The target was a DUF1330 domain-containing protein from Rhodobacterales, possibly a single domain of it.

Target sequence: MTALIVARFDVKNAEKMNAYATAAGPTVLAHGGEFVAMGEKVGALVGEEEKQSVAMVRFPDVASAKTWFASPEYTACKSLREEAAEMQFTLYETD

Starting nanobody, numbered sequentially along the chain like the target: QVQLVESGGRLVQTGGSLRLSCAASGDISTLLLYGWFRQAPGKEREFVAAIQRFEPRTYYADSVAGRFTISRDNAKNTVALQMNSLKPEDTAIYYCAANRTPDIGSPYDYWGQGTQVTVSS

The two are predicted to dock like this:
Amino acid sequence: MTALIVARFDVKNAEKMNAYATAAGPTVLAHGGEFVAMGEKVGALVGEEEKQSVAMVRFPDVASAKTWFASPEYTACKSLREEAAEMQFTLYETD
Amino acid sequence: QVQLVESGGRLVQTGGSLRLSCAASGDISTLLLYGWFRQAPGKEREFVAAIQRFEPRTYYADSVAGRFTISRDNAKNTVALQMNSLKPEDTAIYYCAANRTPDIGSPYDYWGQGTQVTVSS
């Protein structure tokens, strides 16, 4: 069972968002994660979506994703993340 | 709102070396891949090299493998192309490109204006 994190976000500060991505990106790889895609909303097809941007990251399993999120190195990025963007992370289990 | 600006293109002699640089600015947090492409007069634009933004993986066209090296500095948001053992057939406009997917074969979302490299005999 693999895990997928879908992050939906609105950037508040572009410079801090670039700094966050630069600091946080390597932490994903260190825990076996891989970046699937990034995107900008074109429009909602069914339902509503308030956030303008999306990032998708795959981990080997749910435990790895949770370990990454709780890790000291990712936790060190939390303040910068909060200044950079309004973010919602959702963790999914996949086959 | 991504801007890519190339620099470093110039006239060099056959066998020479040249380093191109590309600075990325704007809303670059969603970029996953950088690439270099080139277009010679009368020819189609062709892939040269690519590098993943957060992984150490690099890719090269067969025509440049072993002679060119792509690198990146994520702290400075730059990507570079070191070109060694230059040949007249390397003469082209070189374009920096970036994408929001790790797939090197997908169409790239963002392009620079290009920088001219001319290799004289």

All structures and binding outcomes here came from computational prediction, not measurement.

The first mutant, S29M/E55M, ranked lower than the starting design, which remained the baseline. In the binder's CDR1, Ser29 had rested against target Met17 and made a backbone hydrogen bond to Asn18, while Glu55 in CDR2 had touched target Leu29. With methionine at both positions, no reliable binding mode emerged, and neither swap could be singled out as the cause.

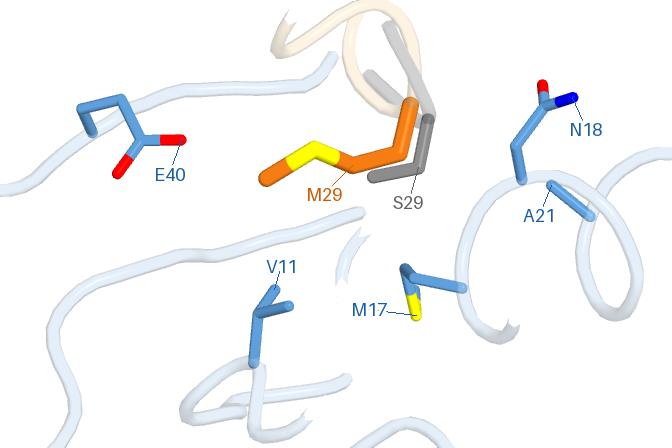
S29M near target Met17, Asn18 and Ala21, with the old side chain in gray, the new one in orange and target residues in blue. Each close-up shows one of several predicted models, with close polar atoms joined by dashes; the text counts only contacts that most of the models share.

I28Y ranked far higher and became the baseline. Ile28 in CDR1 had simply leaned on Asn18, in a target helix; tyrosine kept that contact and added a backbone hydrogen bond to it. Elsewhere, binder Asp27 reached target Ala14, binder Arg53 hydrogen-bonded to Thr22, and binder Phe54 met target Pro26. The gains spanned CDR1 and CDR2, suggesting that the tyrosine helped seat both loops against the helical side of the site.

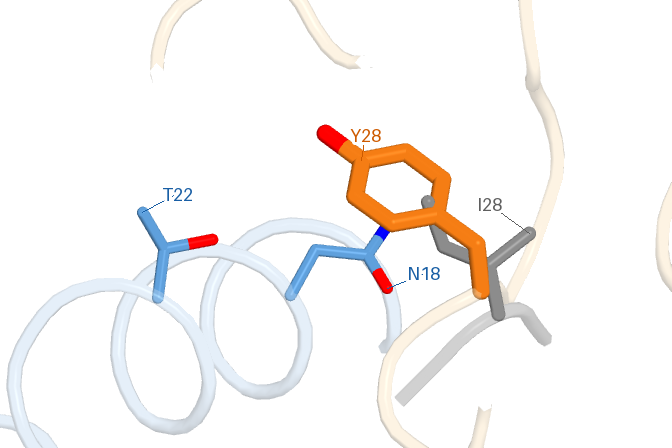
I28Y beside target Asn18 and Thr22.

With Y28S/L32F, the ranking fell far below the baseline. The model could no longer place the binder with confidence. Serine removed the ring lying against target Asn18, while phenylalanine put a larger, rigid group where binder Leu32 had fitted against target Phe35, Ala37 and Met38. Lost packing, crowding or both could have been responsible.

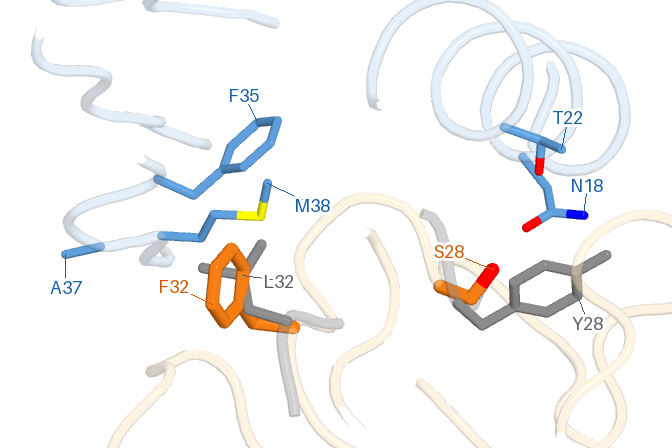
Y28S/L32F with target Asn18, Thr22, Phe35, Ala37 and Met38.

R100L, in CDR3, was predicted to destabilize the complex and was dropped. Like the arginine, leucine lay against target Met38 and paired with it backbone to backbone, so the local contacts did not explain the result. Farther away, binder Asp27 left target Ala14 and binder Phe54 left target Leu29, although binder Glu55 also escaped the like charge of Glu34. Losing a positive charge near target Glu40 may have contributed.

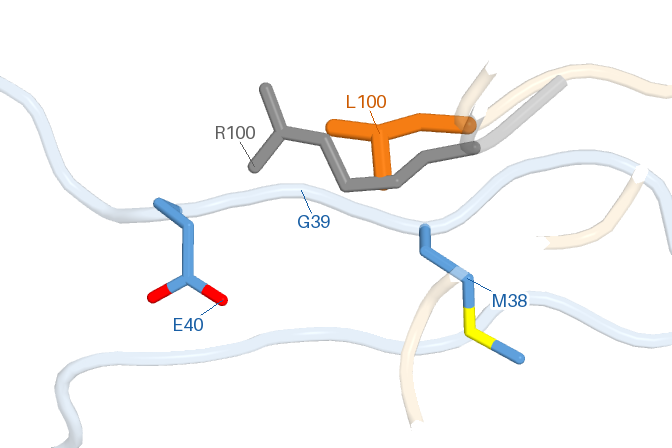
R100L next to target Met38, Gly39 and Glu40.

Y28N left the ranking essentially unchanged, and Tyr28 stayed. Asparagine gave up the packing against target Asn18 but still hydrogen-bonded to it. Binder Gly26 and Ser29 lost their backbone bonds to Asn18, and Asp27 lost Ala14. In exchange, Ser29 touched target Phe9, and binder Thr30 and Arg53 hydrogen-bonded to Glu40 and Asn18, respectively. A small polar residue could apparently support a different but comparable network.

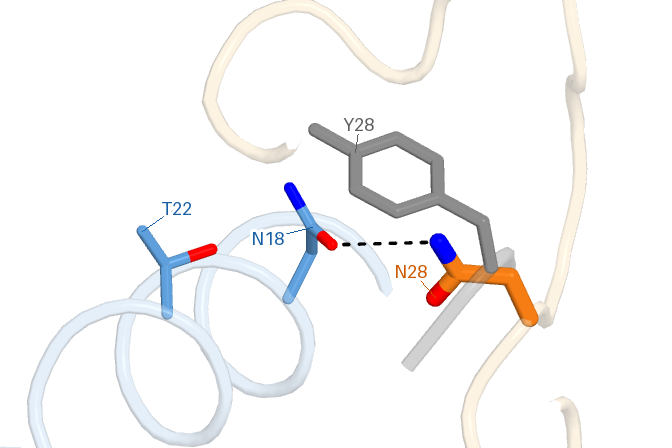
Y28N alongside target Asn18 and Thr22.

The D27P mutant ranked lower and was set aside. Asp27 had touched target Ala14, whereas proline found no lasting partner. More tellingly, binder Gly26, Tyr28 and Ser29 all lost their backbone hydrogen bonds to Asn18, with new bonds from binder Arg53 and Asn74 taking their place. Proline restricts the backbone and lacks an amide hydrogen, so it probably bent CDR1 away from the shape that held Asn18.

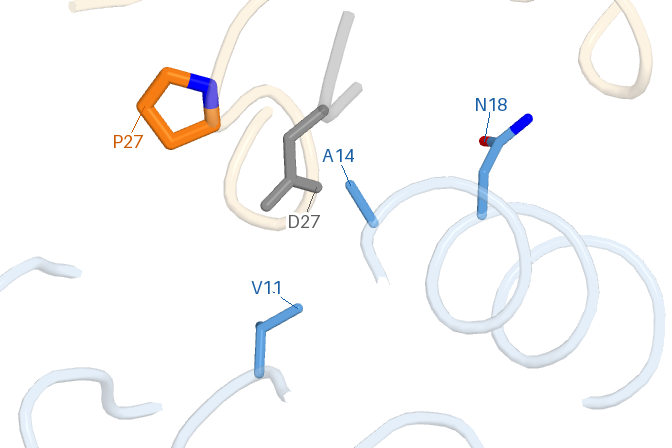
D27P near target Val11, Ala14 and Asn18.

T30M was predicted to stabilize the complex, and it joined Tyr28 in the baseline. Thr30 in CDR1 had reached only target Met38, but methionine extended along the strand over Met38, Gly39 and Glu40. A long, flexible, nonpolar side chain plausibly suited this stretch, where the glycine leaves the backbone accessible. Binder Ser29 also settled against Asn18, while the contact between Asp27 and target Ala14 disappeared.

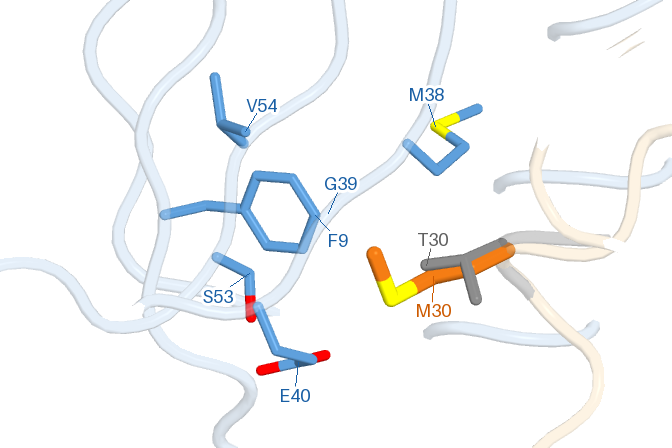
T30M with target Met38, Gly39 and Glu40, and nearby Phe9, Ser53 and Val54.

Y28S/S29V ranked below this new baseline. Ser28 only grazed target Asn18, Val29 retained just Met17, and the backbone bonds to Asn18 from these positions and from binder Gly26 were gone. Binder Arg53 moved from Thr22 to Asn18, which binder Asn74 also engaged. Meanwhile, binder Phe54 lost target Pro26, and binder Asp27 approached the like-charged Glu40. CDR1 seemed to have slipped, though the share of each swap was unclear.

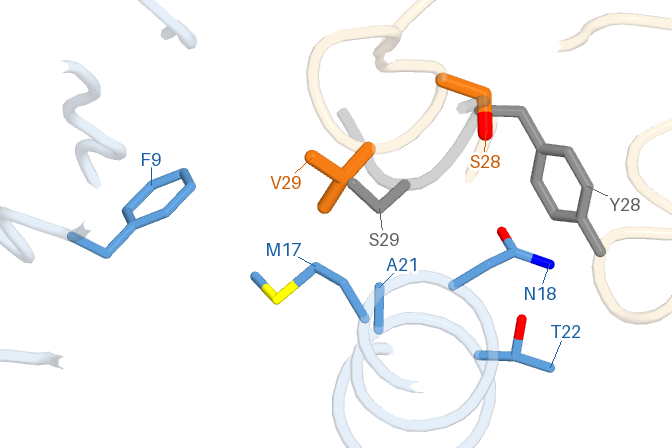
Y28S/S29V among target Phe9, Met17, Asn18, Ala21 and Thr22.

For R53W, the prediction was a less stable complex, so the arginine was kept. From CDR2 it had hydrogen-bonded to target Thr22, while tryptophan made no persistent contact. The stiff indole was presumably less able than a flexible arginine to reach that polar group, and the return of binder Asp27 to Ala14 did not compensate.

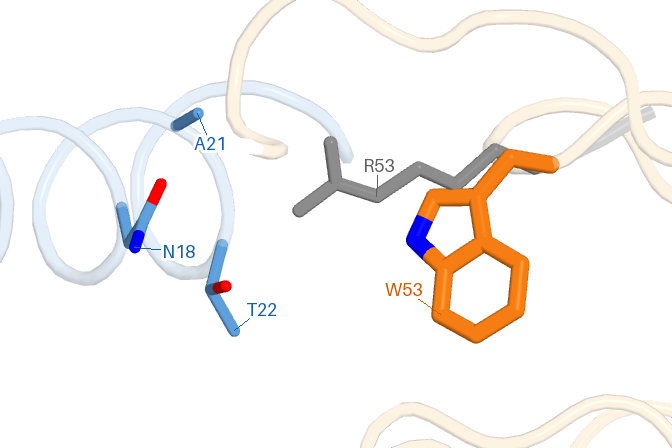
R53W facing target Asn18, Ala21 and Thr22.

Y28F/L32E ranked far lower, leaving the baseline as it was. No dependable docked arrangement was found. Phenylalanine removed only the hydroxyl of binder Tyr28, but glutamate placed a charge against the nonpolar patch of target Phe35, Ala37 and Met38. The cost of burying that charge was the likelier explanation on chemical grounds, although the paired swaps could not establish it.

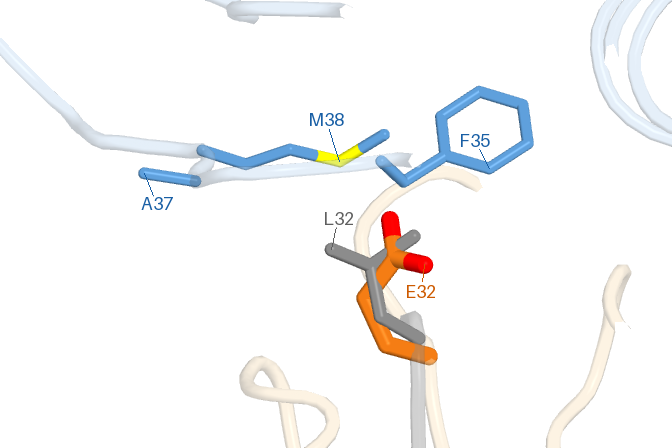
L32E against target Phe35, Ala37 and Met38.

E55G/D109R ranked higher, and both swaps were carried forward. Binder Glu55 had touched target Leu29 but also sat close to the negative charge of Glu34. Glycine barely brushed Leu29 and removed that repulsion, and binder Arg57 now formed a salt bridge with Glu34. Light losses came with it: binder Ser29 no longer packed against Asn18, nor binder Phe54 against target Leu29.

Position 109 in CDR3 made no steady contact as either aspartate or arginine. Both swaps made the binder more positive, which may have suited a site containing Glu34 and Glu40, but their contributions were not separated.

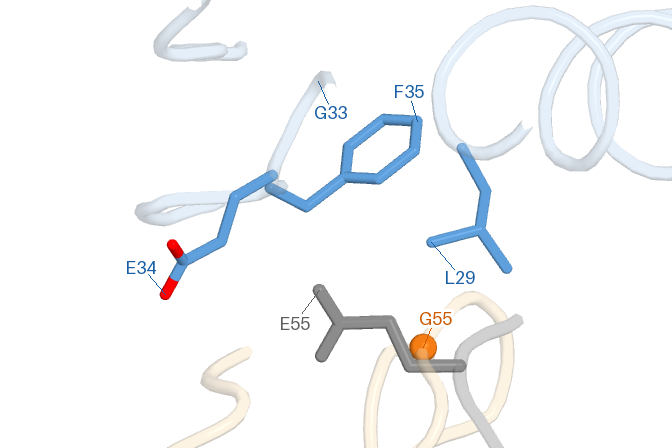
E55G near target Leu29, Gly33, Glu34 and Phe35.

T58I made no appreciable difference to the ranking and was not adopted. Neither threonine nor isoleucine engaged the target from this CDR2 position, so the extra hydrophobic surface apparently had nothing to cover.

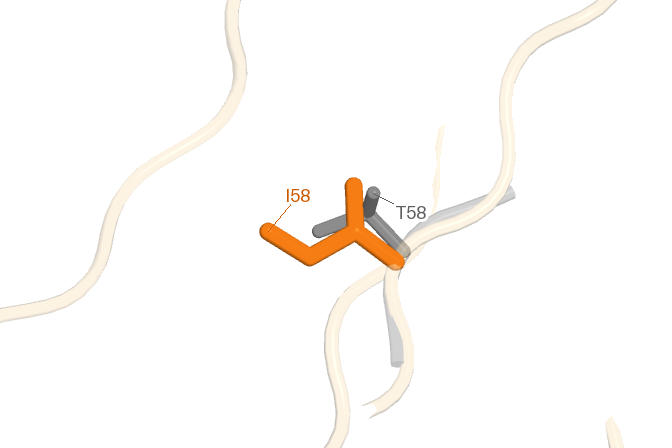
T58I, with no target residue close enough to be drawn.

F54L was predicted to destabilize the complex severely. The binder's Phe54 had bridged a helix and a strand of the target, contacting Thr22, Gly25 and Pro26 on one side and Phe35 on the other. Leucine held only Phe35, and renewed packing of binder Ser29 against Asn18 did not make up for it. Hydrophobicity alone seemed insufficient; a broad, flat ring probably fitted better over the space left by Gly25.

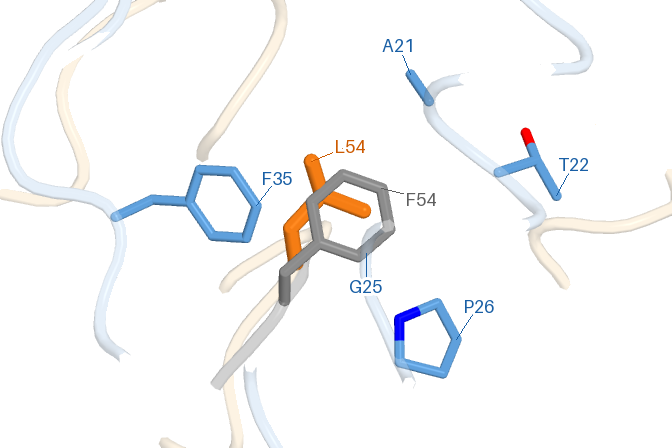
F54L among target Ala21, Thr22, Gly25, Pro26 and Phe35.

F54G also ranked far below the baseline, which kept its phenylalanine. Glycine lost all of the ring's packing and made only a glancing contact with target Leu29. Neighboring binder Arg53 lost its hydrogen bond to Thr22 as well, suggesting that the ring both filled the site and steadied CDR2.

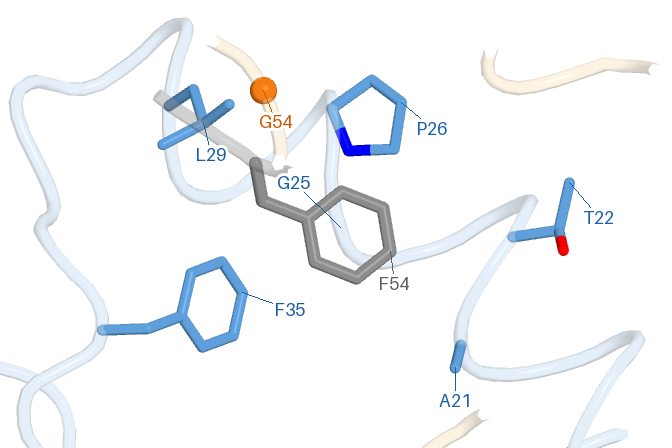
F54G with target Ala21, Thr22, Gly25, Pro26, Leu29 and Phe35.

Y28Q brought a large drop in rank and was discarded. Glutamine still lay against target Asn18, as binder Ser29 now did too, but the backbone hydrogen bond at position 28 was lost. Tyrosine and asparagine had both hydrogen-bonded to Asn18, whereas isoleucine and glutamine merely touched it. Geometry that allowed a bond therefore seemed more important than size or polarity, although asparagine had been tested on an earlier baseline.

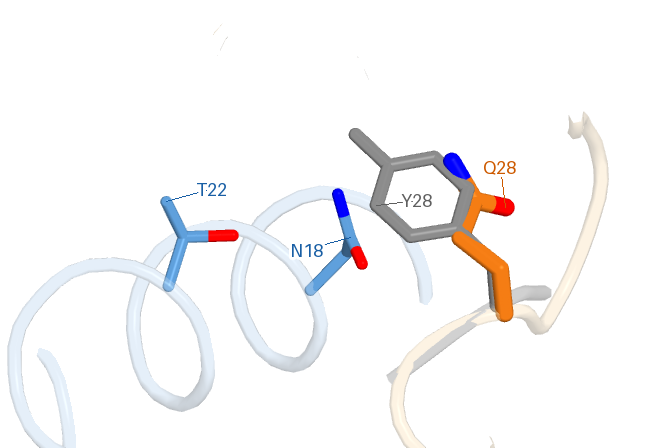
Y28Q close to target Asn18 and Thr22.

The R100S mutant ranked lower and was not kept. In this baseline, binder Arg100 made a salt bridge with target Glu40 as well as its backbone pairing with Met38. Serine preserved the pairing, touched Met38 and added a hydrogen bond to its backbone, but the salt bridge was gone. Since leucine had also ranked lower with the pairing intact, arginine's charge and reach probably mattered.

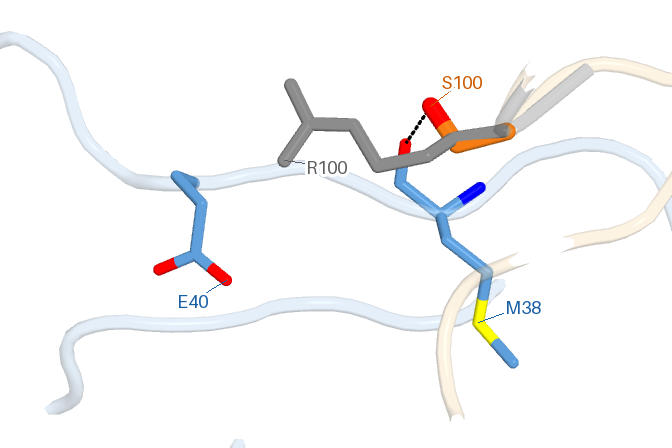
R100S beside target Met38 and Glu40.

L32A was predicted to leave the complex far less stable, and leucine stayed. Alanine was too short to maintain the contacts with target Phe35, Ala37 and Met38, and binder Arg100 also lost its backbone pairing with Met38. This single swap showed that position 32 mattered in its own right, probably as a hydrophobic anchor that also held CDR3 against the strand.

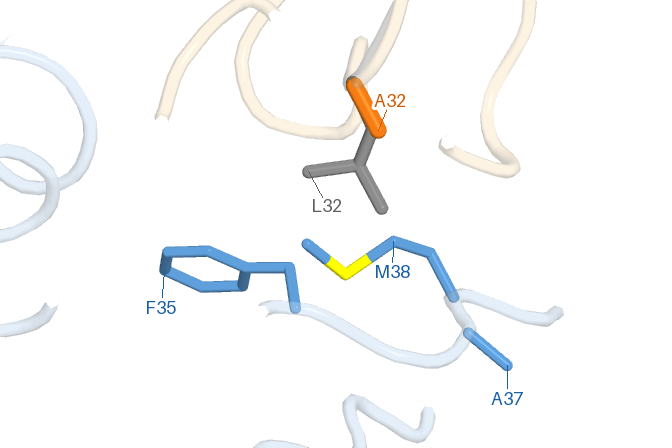
L32A opposite target Phe35, Ala37 and Met38.

R53Y ranked lower than the baseline. Despite its hydroxyl, tyrosine did not reproduce the arginine's hydrogen bond to target Thr22 or find another stable contact. As with tryptophan, an aromatic ring seemed a poor substitute for a long, flexible hydrogen-bond donor.

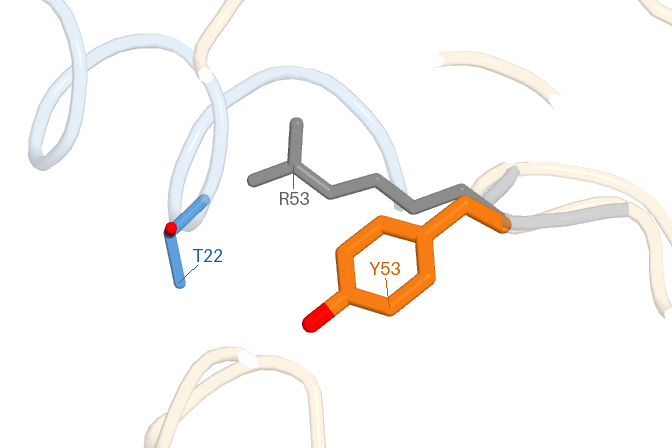
R53Y near target Thr22.

The best design overall was I28Y/T30M/E55G/D109R, which ranked far higher than the starting nanobody and had a confidently predicted interface.

Its sequence: QVQLVESGGRLVQTGGSLRLSCAASGDYSMLLLYGWFRQAPGKEREFVAAIQRFGPRTYYADSVAGRFTISRDNAKNTVALQMNSLKPEDTAIYYCAANRTPDIGSPYRYWGQGTQVTVSS

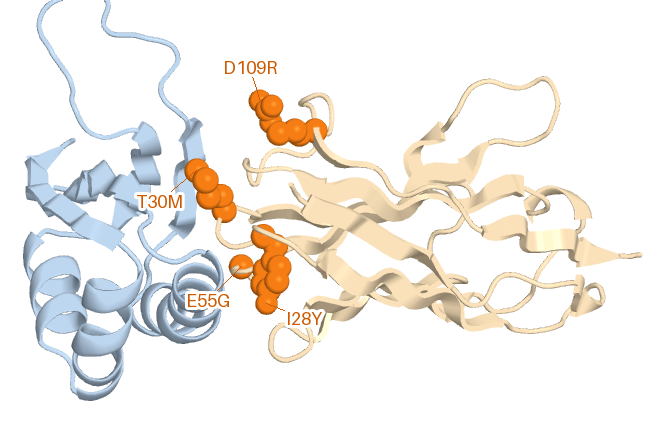
The whole final complex, with the target in pale blue, the binder in pale orange and the side chains that differ from the start as orange spheres.

For this target, the predictions favored a binder with well-fitted hydrophobic anchors: a leucine at position 32 against target Phe35, Ala37 and Met38, and a phenylalanine at 54 between the target's Thr22–Pro26 helix and Phe35. Shrinking either was very costly. A long nonpolar residue such as methionine at binder position 30 extended the coverage along target Met38–Glu40.

Around those anchors, the models favored a CDR1 that held target Asn18 through backbone hydrogen bonds from Gly26, Tyr28 and Ser29. Asparagine was a comparable alternative at 28, while glutamine there and proline at 27 were best avoided. Arginine was preferred to the aromatic residues tried at binder position 53, facing Thr22, and to the neutral ones tried at 100, beside Met38 and Glu40. The best design also had binder Arg57 paired with target Glu34 and no acidic residue at 55, consistent with a predicted preference for positive charge, rather than carboxylates, near the target's glutamates.